Researcher: The target is a Rieske domain-containing protein from Actinomadura rubrobrunea: MTASDRVRVSVSTGATRCERRTCPFTAMISIHINDRSINRTYDMCWLHWRNLVALHANGGASVHYEDQAVELIARAN

The starting nanobody, numbered sequentially along its chain, is: QVQLVESGGGLVQAGGSLRLSCAASGSILSLSDVGWYRQAPGKQRELVAAITRGGRTDYADSVKGRFTLSRDNAKNTVYLQMNSLKPEDTAVYYCNVDDPRSYWGQGTQVTVSS

The two are predicted to dock like this:
């Protein structure tokens, strides 16, 4: 993990549900936030992952996409 | 200013079909992921289907296999095909875009009689 990156985007490793409240979809993208007072990982579906990244990036957080996430996102779009 | 307009709702017998449309002013839908929500009286709004800007779809278990989302980017429209409708599908259906602001349509009523 790059120590300077405050947001890291990876492929979700489990059959977990999207962590957006009440979302029924399977998580596809894992987002590790180390920004301000937050240090945790969120699993997010295709509908909700971009907004979480944008929330932190718009506040100035550096974002790193792992290679497998780049590939998965490209195929899904 | 972006406006979303749902259409295609109505009254249908159980087992029937309806096709809902979500149309937008401007080109916002061609660049955005779209969610379809529904809300029955006295219940919380629930997400039932989503389509990404690239056309990938996902569905809640309660509608999987019966509902199909598609998009026509040339017409800036997203369609929700609803087949094998059940009385429990009765609700107001809304399309939604969050990018970066949240946009909601006014909703279209779907009523499924037994």
């Amino acid at each position: 993990m790059t120590a300077s990156d405050r947001v890291r985007v990876s492929v979700s490793t489990g059959a977990t549900r999207c962590e957006r409240r009440t979302c029924p979809f399977t998580a596809m993208i894992s987002i590790h936030i180390n920004d301000r007072s937050i240090n945790r990982t969120y699993d997010m579906c295709w509908l909700h992952w971009r907004n979480l990244v944008a929330l932190h990036a718009n506040g100035g957080a550096s974002v790193h996409y792992e290679d497998q996430a780049v590939e998965l996102i490209a195929r899904a779009n | 200013q972006v406006q979303l307009v749902e259409s295609g709702g109505g009254l249908v017998q159980a087992g029937g079909s309806l096709r809902l449309s979500c149309a937008a002013s401007g080109s916002i839908l061609s660049l955005s992921d779209v969610g379809w929500y529904r809300q029955a009286p006295g219940k919380q709004r629930e997400l039932v289907a989503a389509i990404t800007r690239g056309g990938r779809t996902d569905y809640a278990d309660s509608v999987k296999g019966r509902f199909t989302l598609s998009r026509d980017n040339a017409k800036n429209t997203v369609y929700l095909q609803m087949n094998s409708l059940k009385p429990e599908d009765t609700a107001v259906y809304y399309c939604n875009v969050d990018d970066p602001r949240s946009y909601w349509g006014q909703g279209t009523q779907v009523t499924v009689s037994s």

Modeller: All structures and binding outcomes here are computed predictions, not laboratory measurements.

Researcher: Would Asp33Thr hurt how this binder sticks to the target?

Modeller: Yes, it's predicted to hurt badly. The binder's Asp33, in CDR1, forms a salt bridge with target Arg50, and the variant has no reliable placement. Threonine is uncharged, so this parent sequence probably loses an anchor with nothing to compensate.

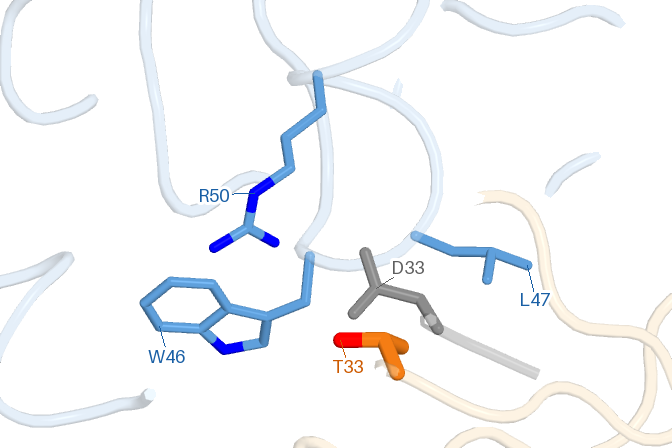
Asp33Thr beside target Trp46, Leu47 and Arg50, with the old side chain gray, the new one orange and target residues blue. These views use one predicted model apiece and draw its polar contacts as dashes; the description keeps to bonds found in a majority of the models.

Researcher: What's your best estimate for Arg53Asn/Asp58Tyr/Tyr59Phe/Asp98Glu: does it strengthen, weaken or preserve binding?

Modeller: Weakens it greatly, by this estimate. In CDR2, Arg53 rests against target Arg50 despite their like charges, Asp58 lies against target Phe25, and Tyr59 grazes that ring. Asp98, in CDR3, skims target Arg20 and Asn51. No dependable pose emerges, and the blame can't be divided among the edits.

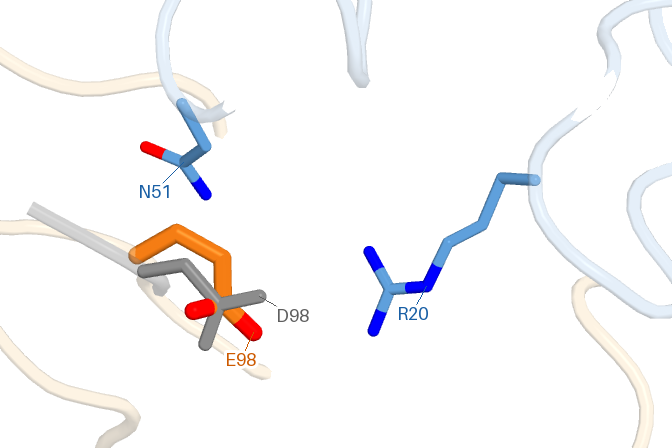
Asp98Glu, overlaid on the parent's pose, near target Arg20 and Asn51.

Researcher: Suppose someone swaps in Gly54Ser. Is that an upgrade?

Modeller: No, a large predicted downgrade. Gly54, in CDR2, only brushes target Ala76 and Asn77, and with serine the binder's position becomes uncertain. Such light contacts don't explain the loss.

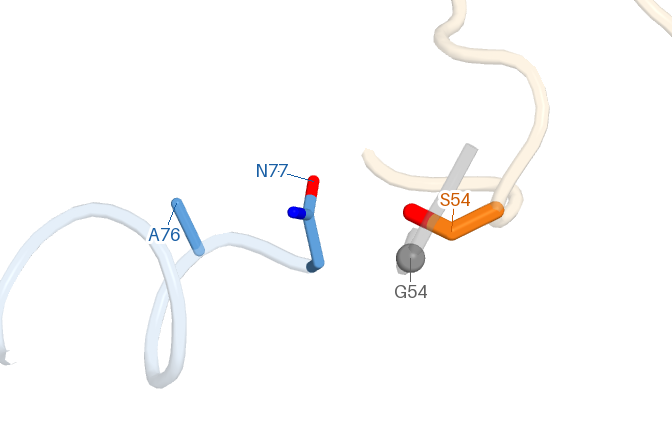
Gly54Ser next to target Ala76 and Asn77.

Researcher: Does Asp33Trp/Gly35Ile/Arg53Asp/Asp58Leu strengthen or weaken the complex?

Modeller: Weakens it severely, in the prediction. The step removes the salt bridge to target Arg50, reverses the binder's other charge beside that arginine, and puts hydrophobic side chains near target Leu47 and Phe25. Lost pairing and crowding are both plausible, but there's no trustworthy structure to check.

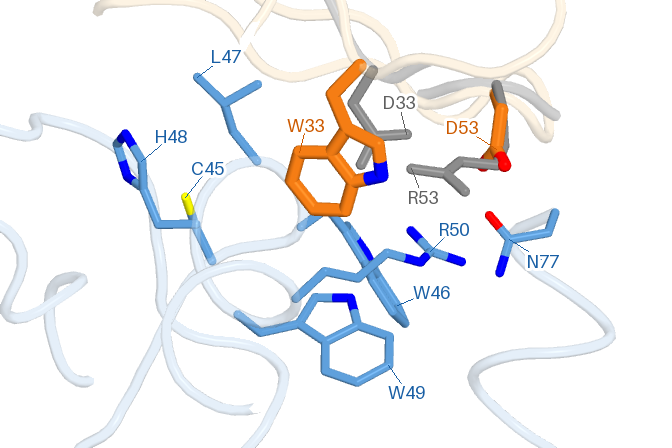
Asp33Trp/Arg53Asp, overlaid on the parent's pose, with target Cys45 through Arg50 and Asn77.

Researcher: Would Asp33Arg hurt binding?

Modeller: Yes, it's expected to hurt a great deal, leaving no convincing binding mode. An acid paired with target Arg50 becomes a long, positive side chain, which probably turns attraction into repulsion.

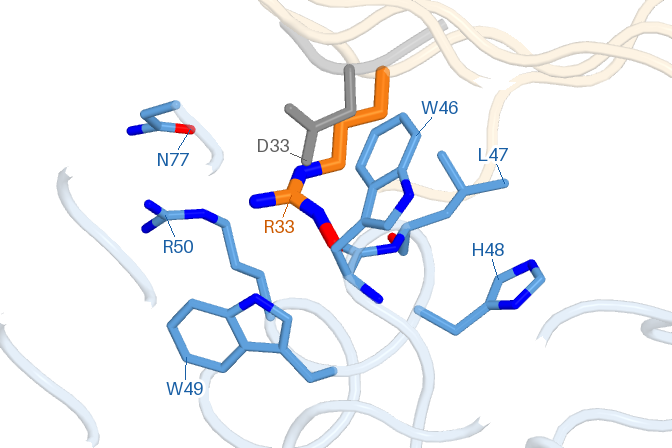
Asp33Arg with target Trp46 through Arg50 and Asn77.

Researcher: By your estimate, does Ala50Pro strengthen, weaken or preserve binding?

Modeller: Weakens it sharply, by this estimate. The binder's Ala50, at the start of CDR2, nestles against target Phe25 and Leu47, while the variant can't be placed reliably. Proline lacks a backbone NH and may distort the strand presenting this surface.

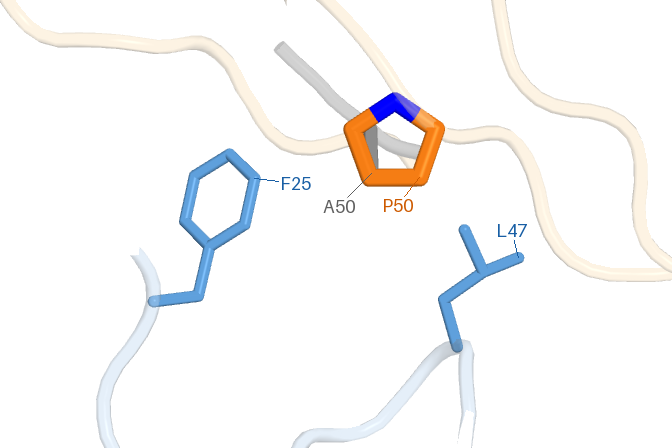
Ala50Pro beside target Phe25 and Leu47.

Researcher: Would swapping in Asp33Tyr be an upgrade?

Modeller: No, a steep downgrade as modelled, without a settled pose. Like threonine and arginine, tyrosine can't form the salt bridge to target Arg50, on which this parent sequence seems to depend.

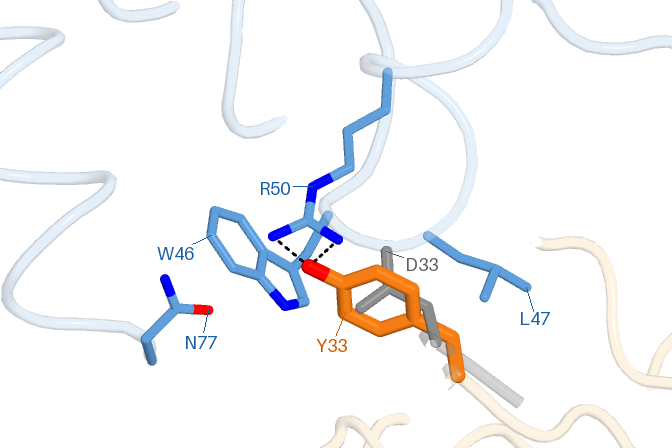
Asp33Tyr near target Trp46, Leu47, Arg50 and Asn77.

Researcher: Does Tyr59Val strengthen or weaken the complex?

Modeller: It's predicted to do neither. Tyrosine and valine both just graze target Phe25, suggesting the binder's aromatic ring contributes little. The starting design remains the parent sequence.

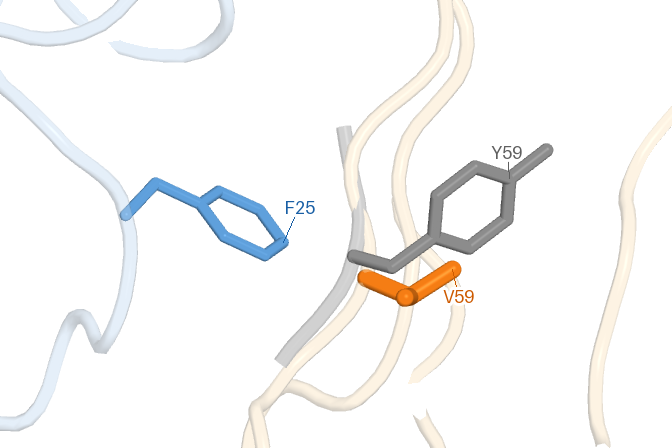
Tyr59Val near target Phe25.

Researcher: Would Asp58Ser hurt the binder's grip?

Modeller: Yes, it's predicted to hurt. Asp58 sits against target Phe25, and with serine the arrangement becomes doubtful. The shorter, neutral side chain may fit this target loop less well.

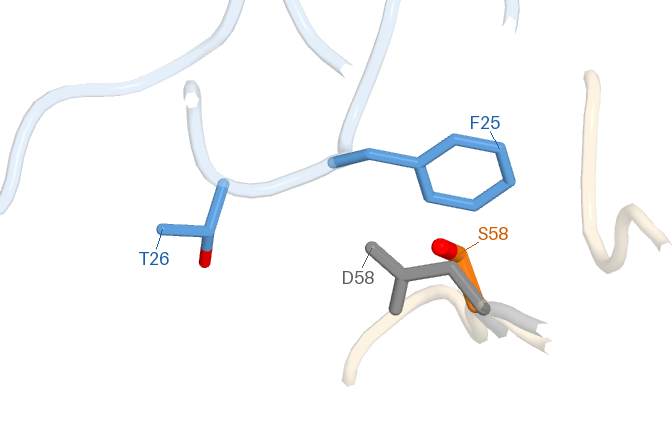
Asp58Ser beside target Phe25 and Thr26.

Researcher: What's your best estimate for Asp33Thr/Gly54Ser/Tyr59Phe/Pro100Ser?

Modeller: It strengthens binding, by this estimate, and becomes the parent sequence. Thr33 gives up the salt bridge and leans on target Leu47. Ser54 presses against target Ala76 and hydrogen-bonds to its backbone. Phe59 still skims target Phe25, and position 100, in CDR3, has no lasting contact before or after.

Elsewhere, Asp58 gains a hydrogen bond to the backbone of target Thr26, Asp98's backbone bonds to target Asn51, and Asp99 forms a salt bridge with target Arg20. Binder Ala50, Arg53 and Arg56 lose their packing against target Leu47, Arg50 and Trp46, respectively. Asp33Thr and Gly54Ser each fare badly alone, so the combination may seat the binder differently, with no single edit earning the credit.

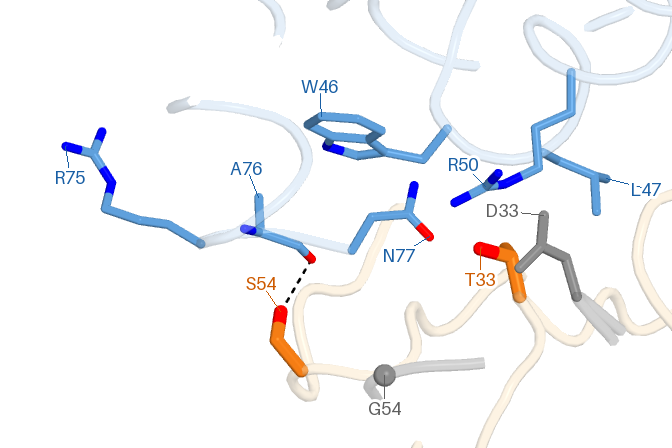
Asp33Thr/Gly54Ser with target Trp46, Leu47, Arg50 and Arg75 through Asn77.

Researcher: Suppose Gly55Asp goes into that parent sequence. An upgrade?

Modeller: No, a major predicted downgrade, with no credible pose. Gly55 makes no consistent target contact, so contacts don't explain it. The CDR2 turn may need backbone angles that glycine adopts most easily.

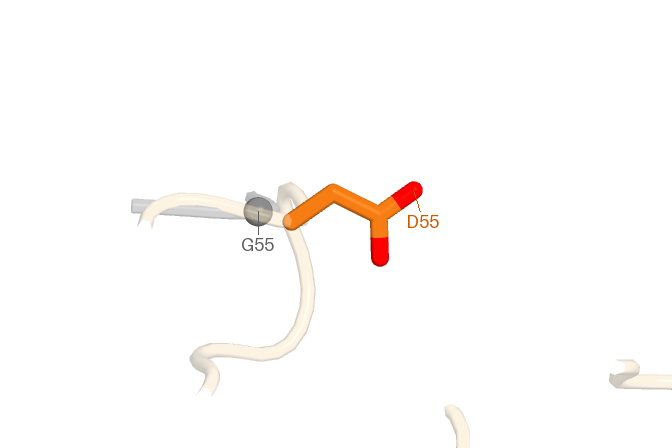
Gly55Asp, with no target residue close enough to draw.

Researcher: Does Asp58Glu strengthen or weaken the complex?

Modeller: Weakens it, as computed. Glutamate keeps the contacts with target Phe25 and the Thr26 backbone, adding packing and another hydrogen bond to that threonine. Binder Thr33 gains a bond to target Trp46's backbone, and Asp98 a salt bridge to target Arg50. However, Arg56 leaves target Ala76 and Asp98 loses its bond to target Asn51. The extra methylene may shift the binder unfavorably despite the new contacts.

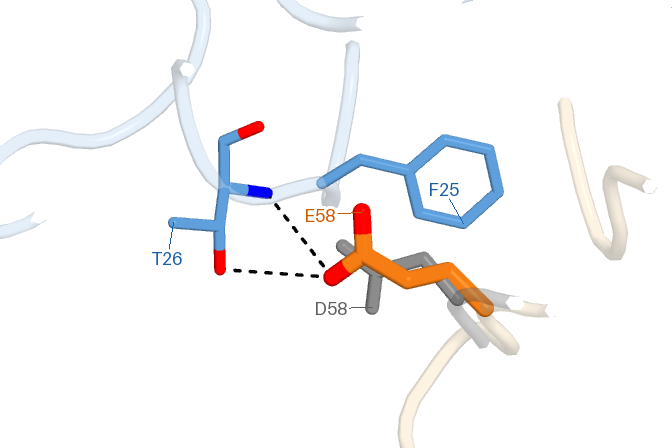
Asp58Glu beside target Phe25 and Thr26.

Researcher: Would Asp99Pro hurt how the binder sticks?

Modeller: Yes, it's predicted to hurt severely. Asp99, in CDR3, pairs with target Arg20, lies against target Leu47 and His48, and hydrogen-bonds to that histidine. Proline removes the charge and constrains the backbone, either of which could explain why no clear pose remains.

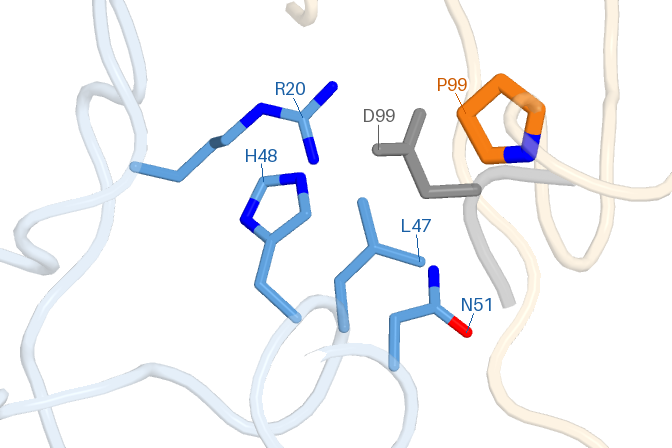
Asp99Pro, overlaid on the parent's pose, with target Arg20, Leu47, His48 and Asn51.

Researcher: Could you estimate whether Thr52Ala/Arg53Gly/Phe59Ile/Asp99Phe strengthens, weakens or preserves binding?

Modeller: Weakens it greatly, by this estimate, and the placement is unreliable. In the parent sequence, Thr52 meets target Trp46 and bonds to the backbone of target Ala76, Arg53 rests on target Asn77, and Phe59 is peripheral. Trimming CDR2 could matter, as could losing Asp99's salt bridge, but this step can't separate them.

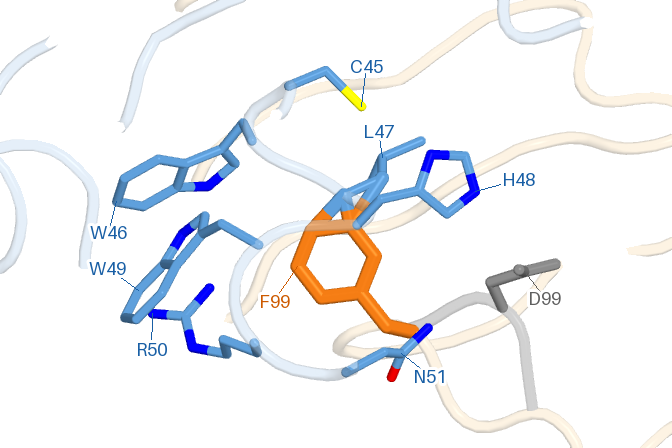
Asp99Phe with target Cys45 through Asn51.

Researcher: Suppose someone swaps in Asp99Asn. Is that an upgrade?

Modeller: No, a large computed downgrade, with no dependable pose. Asparagine has nearly aspartate's shape and can still hydrogen-bond, which points to the negative charge facing target Arg20 as the important feature.

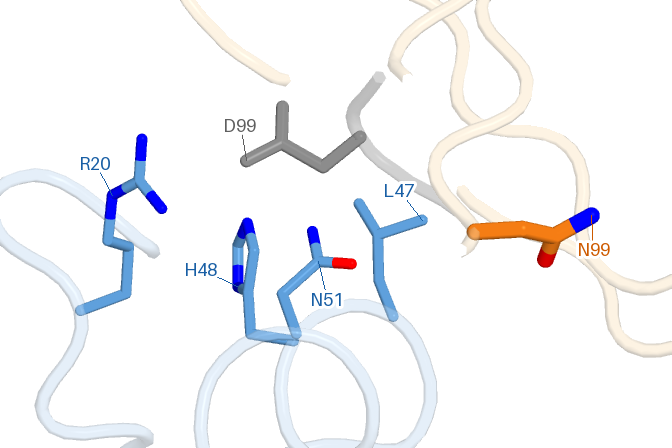
Asp99Asn, overlaid on the parent's pose, with target Arg20, Leu47, His48 and Asn51.

Researcher: Does Gly35Pro strengthen or weaken the complex?

Modeller: Strengthens it, in the prediction, and the edit joins the parent sequence. Gly35, in CDR1, hardly reaches target Leu47, whereas proline's nonpolar ring sits against it, perhaps filling a gap. Framework Asp61 gains a salt bridge with target Arg17, and Asp99 takes over from Asp98 in hydrogen-bonding to target Asn51. The bonds from Thr52 to target Ala76 and from Asp99 to target His48 are lost.

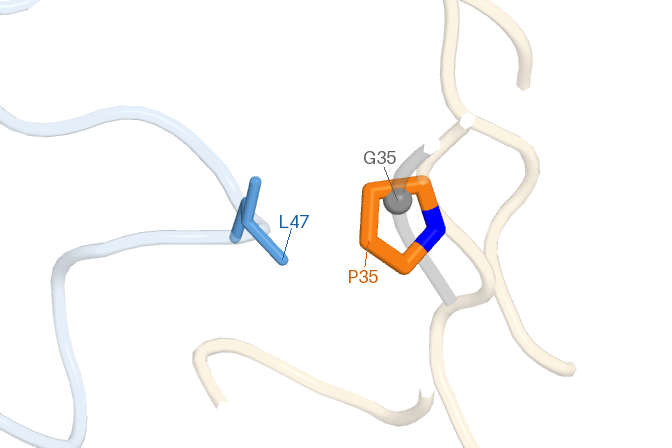
Gly35Pro beside target Leu47.

Researcher: Would Thr33Asp/Arg56Leu/Asp99Ser/Arg101Thr hurt binding?

Modeller: Yes, it's predicted to hurt. Asp33 recovers the salt bridge to target Arg50, Leu56 reaches target Trp46 as well as Ala76, and Thr101 removes a positive charge near target Arg20. Ser54 replaces Arg53 against target Asn77. But Ser99 keeps only target Leu47, losing Arg20, His48 and Asn51. That loss plausibly outweighs the gains, given the other edits at 99, though it isn't isolated here.

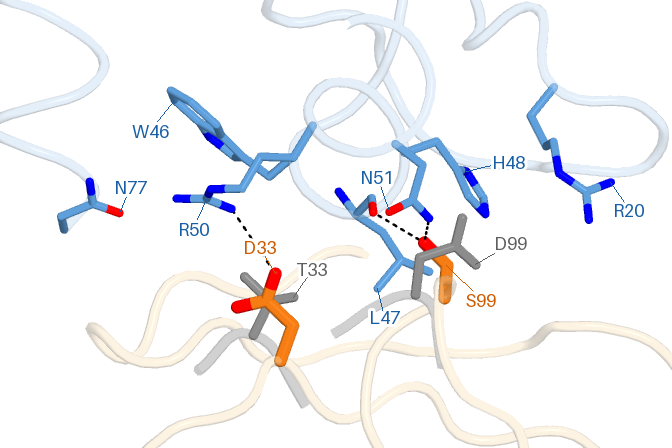
Thr33Asp/Asp99Ser with target Arg20, Leu47, His48, Arg50 and Asn51.

Researcher: What's your best estimate for Arg56Ile?

Modeller: It strengthens binding, by this estimate, and is carried forward. Both side chains lie against target Ala76, but compact, nonpolar isoleucine may suit that alanine better and settle CDR2. Thr52 regains its hydrogen bond to the alanine's backbone, and Ser54 adds bonds to the backbone of target Arg75 and Ala76, while Arg53 loses one to target Asn77.

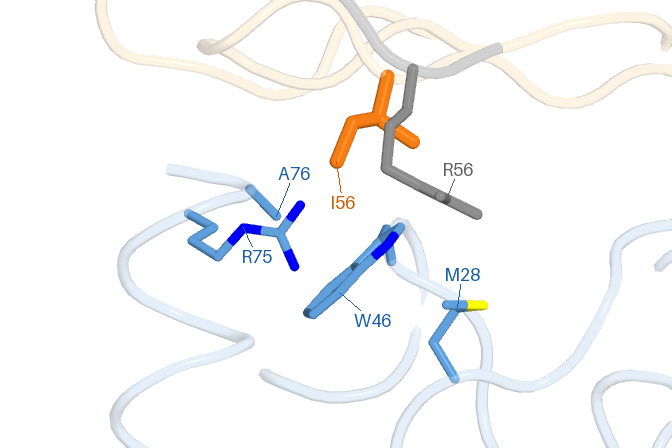
Arg56Ile with target Met28, Trp46, Arg75 and Ala76.

Researcher: Would swapping in Ala50Thr/Ile56Tyr/Asp58Asn/Asp98Ser be an upgrade?

Modeller: No, a large predicted downgrade. Thr50 stays on target Phe25, and Ser98 still only brushes target Leu47. Tyr56 spreads from target Ala76 onto Trp46, Leu72 and Arg75, hydrogen-bonding to the last. Asn58 keeps target Phe25 and the Thr26 backbone, but trades the bond to that threonine's side chain for one to target Trp46's backbone. Asp99 comes off target His48, and Arg101 moves away from target Arg20. These contacts don't readily explain so large a drop.

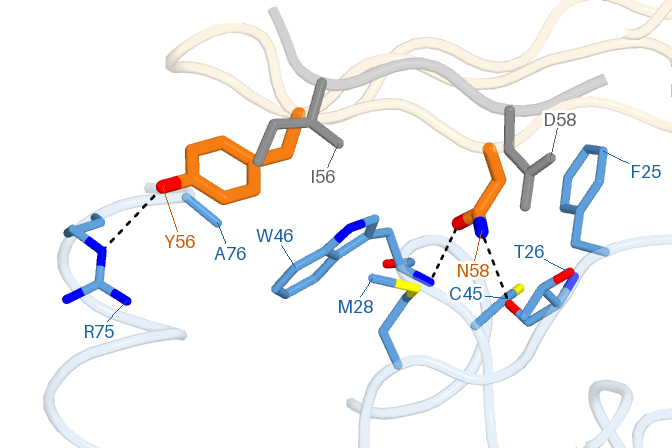
Ile56Tyr/Asp58Asn with target Phe25, Thr26, Trp46, Arg75 and Ala76.

Researcher: Which design comes out best overall?

Modeller: The one carrying Asp33Thr/Gly35Pro/Gly54Ser/Arg56Ile/Tyr59Phe/Pro100Ser. It has a confidently modelled interface and is predicted to bind far better than the start: QVQLVESGGGLVQAGGSLRLSCAASGSILSLSTVPWYRQAPGKQRELVAAITRSGITDFADSVKGRFTLSRDNAKNTVYLQMNSLKPEDTAVYYCNVDDSRSYWGQGTQVTVSS

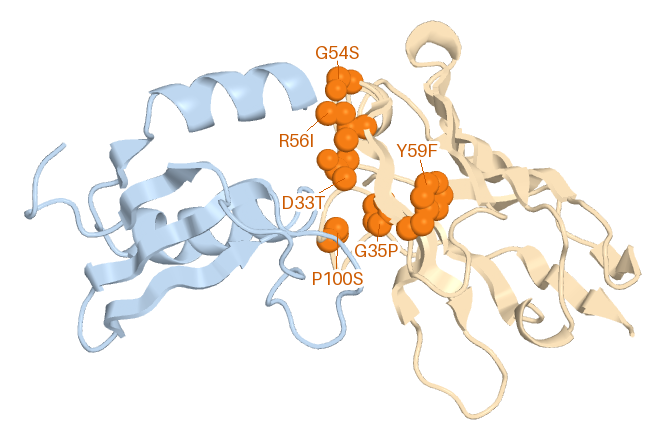
The whole final complex, with the target pale blue, the binder pale orange and side chains that differ from the start as orange spheres.

Researcher: So what does this target want from a binder?

Modeller: The predictions favor snug, largely nonpolar cover for target Pro24, Phe25 and Leu47, supplied by binder Thr33, Pro35 and Ala50 and framework Leu47 and Ala60. Along the target's backbone at Arg75 and Ala76, they favor small hydrogen-bonding residues, Thr52 and Ser54, with isoleucine at 56.

They also favor well-placed aspartates: Asp99 facing target Arg20, Asp61 facing target Arg17, and Asp58 bonding to target Thr26. The evidence for charge is clearest at 99, while 61 is never varied.

They argue against neutralizing Asp99, lengthening or shortening Asp58, and putting proline at 50 or aspartate at 55. Giving up Asp33's salt bridge is favored only alongside other edits, so each side chain is best judged within the sequence that carries it.